A glutamate, set between histidines in a target helix, lies beside an exposed strand edge in our site. The target is an IrrE N-terminal-like domain-containing protein from Bacillota.

Here is its sequence: MTTLTELYELASEEDITIADVRLPKTKSLSAMEDGKCYIGIDPKEIDCSACEKERLAHEIGHCVQGAFYNIYSPYDIKSRHEYRANRWAYKKLVPLEEVKKANAIGLKETWELAEYFNVPCDFMCKALEFYNNVRPME

And here is our starting minibinder: MHLPVILEAPLGNTPEARRRLKRALRVAVREEFPGISEDALDDMVDGLAEGTLTFLLMVPGAKPEVKRYRIFIH

The binder's last strand pairs with that edge, ending at target Glu59, while its second helix lays Phe55 on a hydrophobic patch. All structures and binding outcomes here are computed, with no experiment behind them. Each candidate is built on the best design so far, the incumbent, and compared with it.

We begin with P4Y, and predicted binding worsens sharply. Pro4, in the binder's first strand, rests against target Tyr69, Ile71 and Lys78. With tyrosine there, no reliable complex emerges, so we have no new contacts to explain the loss.

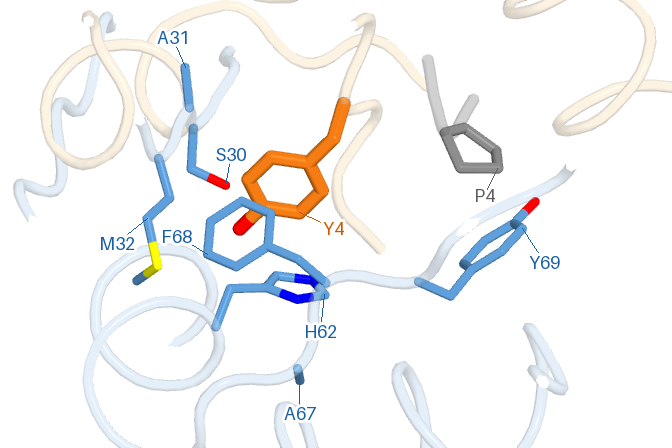
P4Y laid onto the earlier pose near target His62 and Tyr69, with the old side chain gray, the new orange and target residues blue. Only one of the repeated predictions is pictured each time, with dashes for its possible hydrogen bonds; some don't hold up in repeat predictions, and the text doesn't count them.

When P60A is applied, contact with the target should strengthen greatly. Pro60, in the second helix, only grazes target Thr17, whereas alanine packs against target Tyr38. Alanine also restores a backbone NH, which plausibly suits the helix. This becomes the incumbent.

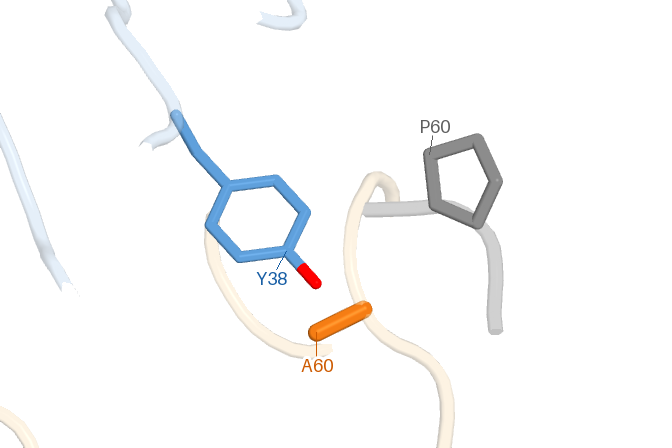
P60A beside target Tyr38, with the old binder laid onto the new pose.

Next come K67R and H74N, whose predicted effect is neutral. In the pairing strand, Arg67 keeps the salt bridge to target Glu33 but loses Asp34. The terminal Asn74 keeps hydrogen bonds to target His58 and Glu59, gives up His62 and Glu82, and adds a backbone bond to Arg55. The incumbent stays.

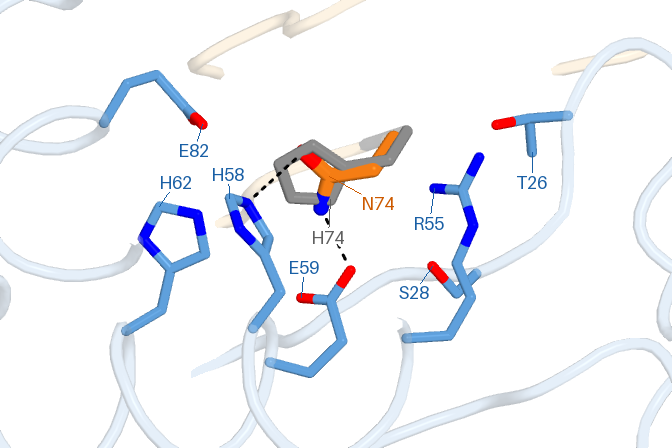
H74N among target Arg55, His58, Glu59, His62 and Glu82.

If V59I is introduced, binding is expected to weaken. Val59, in the second helix, touches target Thr17 and Tyr38; isoleucine keeps only Tyr38, and binder Ala60 loses that ring. Perhaps the extra carbon nudges the helix out of place.

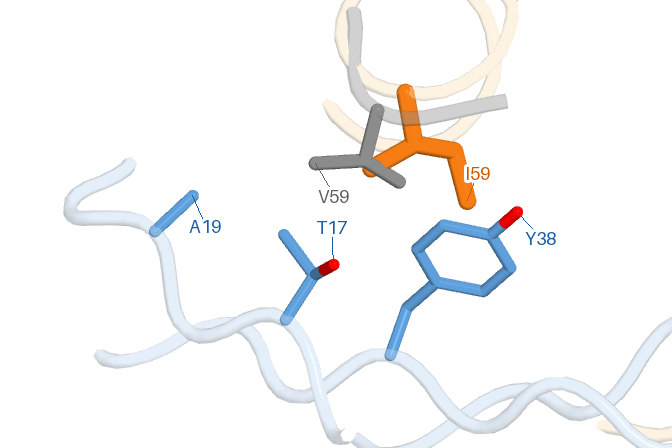
V59I near target Thr17, Ala19 and Tyr38.

Predicted binding with K63N and H74S worsens. The binder's loop residue Lys63 forms a salt bridge with target Glu33, which neutral asparagine cannot replace. Ser74 preserves strand pairing but no longer reaches target His62 or Glu82. Either loss could matter.

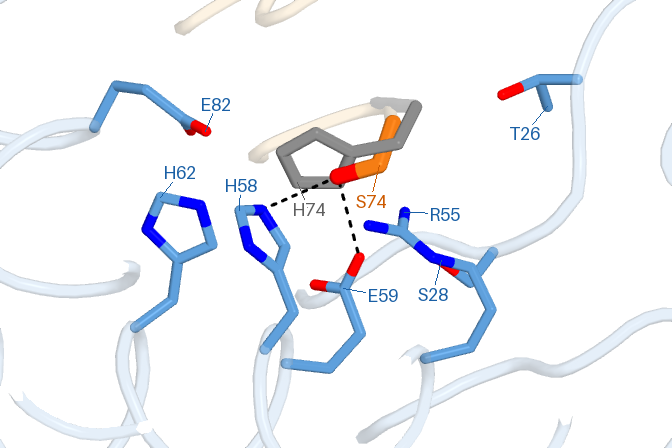
H74S with target His58, Glu59, His62 and Glu82.

When G47W and L56M are applied, the interface should weaken drastically, and no credible pose is found. Both lie in the second helix, where Gly47 skims target Pro24 and Lys25, and Leu56 skims Ala31. Tryptophan may be too bulky against that target loop, though the pair leaves the cause open.

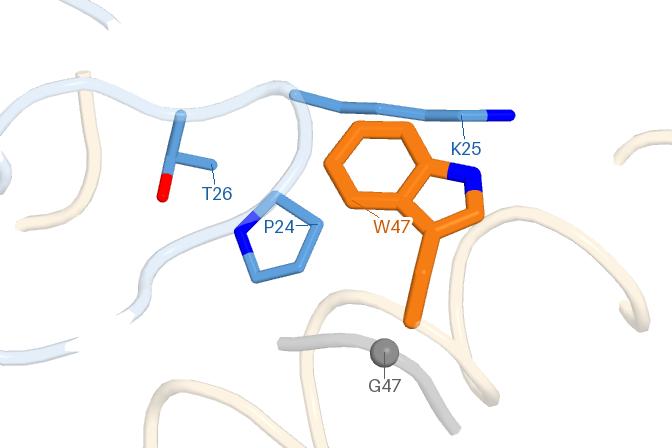
G47W by target Pro24, Lys25 and Thr26.

For F55Y with A60V, the forecast is strongly unfavorable. Tyr55 retains phenylalanine's packing and adds hydrogen bonds to the backbone of target Tyr38 and Ile39, while Val60 still touches Tyr38. Yet binder Met58 loses target Val21, and binder Lys63 loses Glu33. A buried hydroxyl or a branched helix residue might be disturbing the fit.

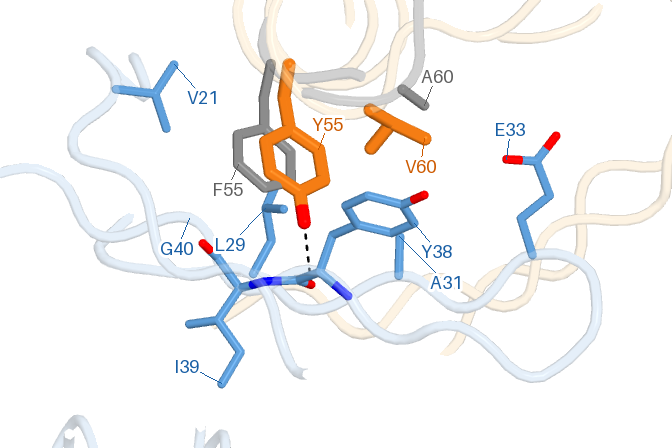
F55Y and A60V around target Val21, Leu29, Tyr38 and Ile39.

If P4Y and H74N are introduced together, binding is predicted to improve. Where Pro4 touches only target Lys78, tyrosine packs against Asp76, Lys78 and His81 and hydrogen-bonds to Asp76. Asn74 sheds histidine's packing, keeps target Glu59, and adds backbone bonds to Lys27 and Arg55. Neither mutation has helped in its earlier setting, so context seems important, and we cannot divide the credit. The new incumbent carries both, along with P60A.

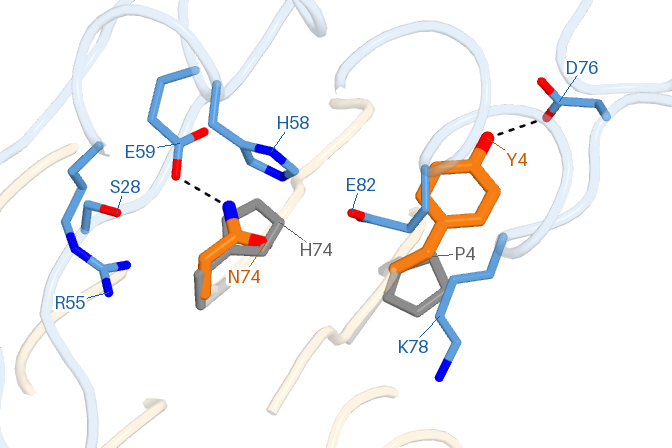
H74N and P4Y with target Arg55, Glu59, Asp76 and Lys78.

Modelled binding with E50L and G51L worsens severely, leaving no dependable pose. In the second helix, Glu50 has no lasting target contact, while Gly51 brushes target Arg22, Leu23 and Pro24. A leucine might crowd that close approach.

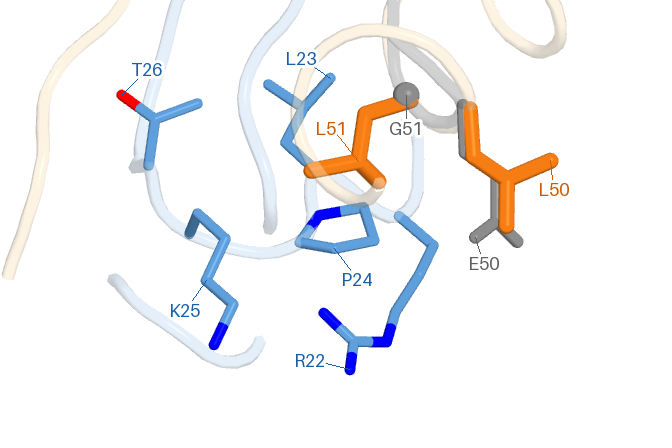
G51L and E50L laid onto the earlier pose beside target Arg22 through Thr26.

When G51D and R70L are applied, contact should weaken. Asp51 does find room, hydrogen-bonding to target Lys25 and Thr26. But in the pairing strand, Leu70 keeps only the backbone link to target Met32, forfeiting arginine's salt bridge to Asp76, packing on His81, and bonds to the backbone of Gly66 and Tyr69. Losing this polar network is a plausible cause, though not an isolated one.

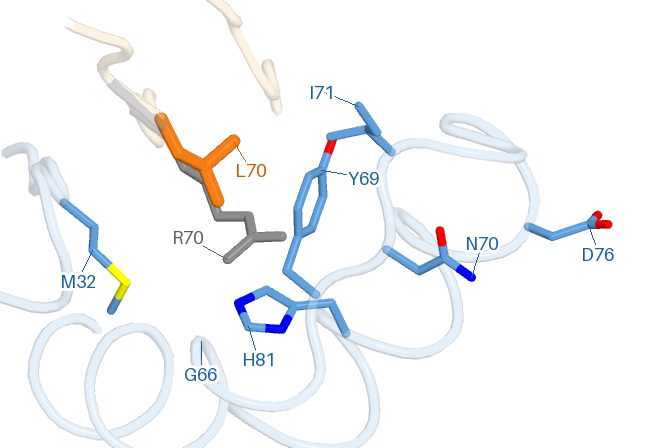
R70L among target Met32, Gly66, Tyr69, Asp76 and His81.

Now T52I, with a neutral predicted effect. Thr52, in the second helix, packs against target Leu29, and isoleucine merely grazes it. Extra hydrophobicity apparently buys nothing here, and we keep threonine.

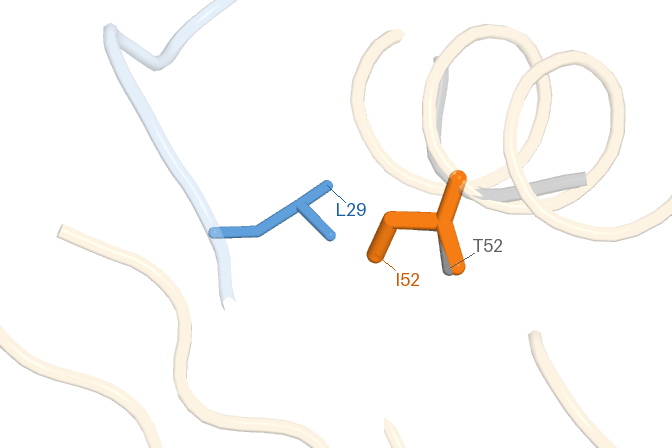
T52I beside target Leu29.

If T52I is introduced with A62P, predicted binding stays about the same. Ile52 now packs against target Leu29, as threonine does, while binder loop position 62 has no regular contact as either alanine or proline. Neither is kept.

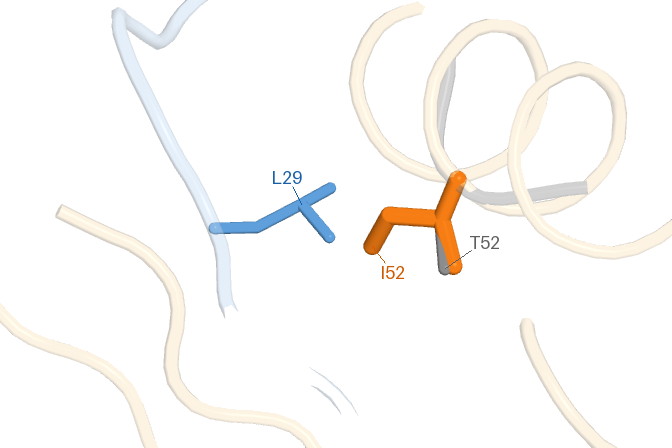
T52I and target Leu29 in the candidate that also carries A62P.

Predicted binding with A60P worsens dramatically. Ala60 sits against target Tyr38, and restoring proline leaves no trustworthy pose. This mirrors the earlier gain and supports the idea that proline suits this stretch of helix poorly.

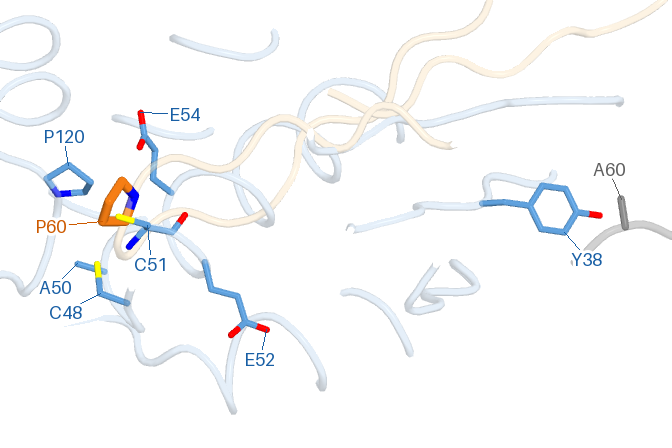
A60P laid onto the earlier pose, with target Tyr38, Cys51 and Glu54 among the residues drawn.

When G47A and K67E are applied, the interface should weaken. Ala47 packs against target Pro24 and Lys25, which glycine only skims. Glu67, however, loses lysine's salt bridges to target Glu33 and Asp34. Putting an acid beside acids is the likelier culprit, although we never see it alone.

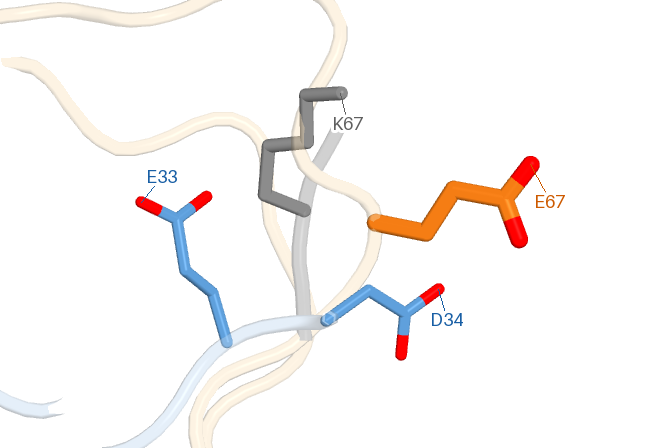
K67E near target Glu33 and Asp34.

For E50L by itself, the computed effect is neutral, so the incumbent stays. Glutamate makes no stable contact, and leucine just brushes target Pro24. That points to G51L, alone or in combination, as the trouble in the earlier pair.

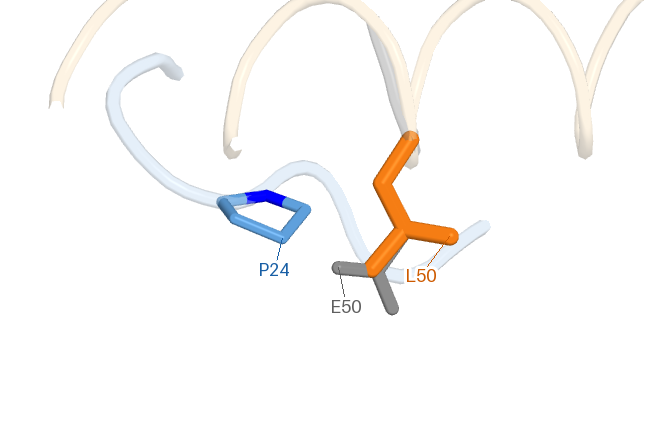
E50L near target Pro24.

If M58L is introduced, binding is expected to stay about level. Met58, in the second helix, packs against target Val21; leucine only grazes Ala19 and Asp20. The methionine contact seems dispensable, but the swap offers no gain.

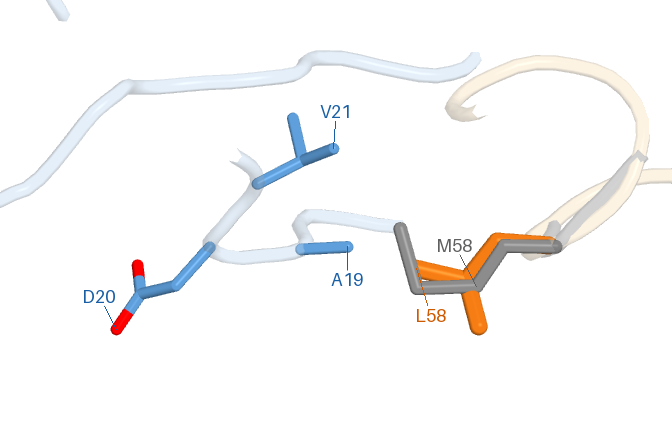
M58L beside target Ala19, Asp20 and Val21.

The best design overall therefore carries P4Y, P60A and H74N. Its modelled interface is confident, and its predicted binding is far better than at the start.

Here is its sequence: MHLYVILEAPLGNTPEARRRLKRALRVAVREEFPGISEDALDDMVDGLAEGTLTFLLMVAGAKPEVKRYRIFIN

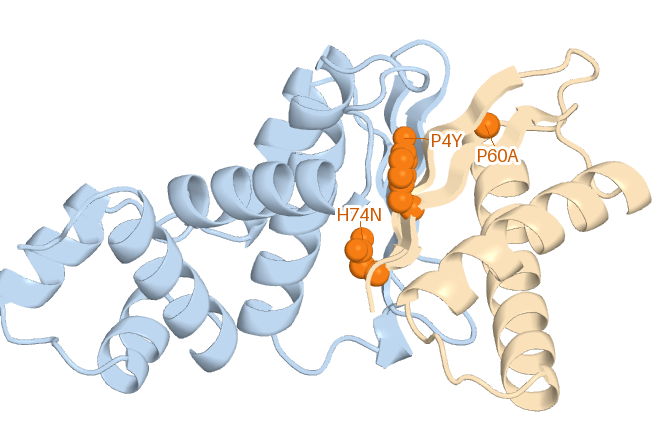
The final complex, target pale blue and binder pale orange, with side chains that differ from the start as orange spheres.

So what does this target want? The predictions favor a binder strand whose residues 70, 72 and 74 pair with target Met32, Ser30 and Ser28, ending in a polar side chain at Glu59. They favor tyrosine at binder position 4 against target Asp76 and His81, but only as seen with Ala60 and Asn74. Positive charge suits the acidic patches: binder Lys63 and Lys67 for target Glu33 and Asp34, and binder Arg70 for target Asp76.

Along the binder's helix, they favor Phe55 on the patch around target Val21, Leu29 and Tyr38, with compact Val59 and Ala60 against Tyr38. They argue against proline at 60 and isoleucine at 59. More tentatively, since the evidence comes from paired mutations, they disfavor tyrosine at 55, large hydrophobic residues at 47 and 51, and removing those positive charges.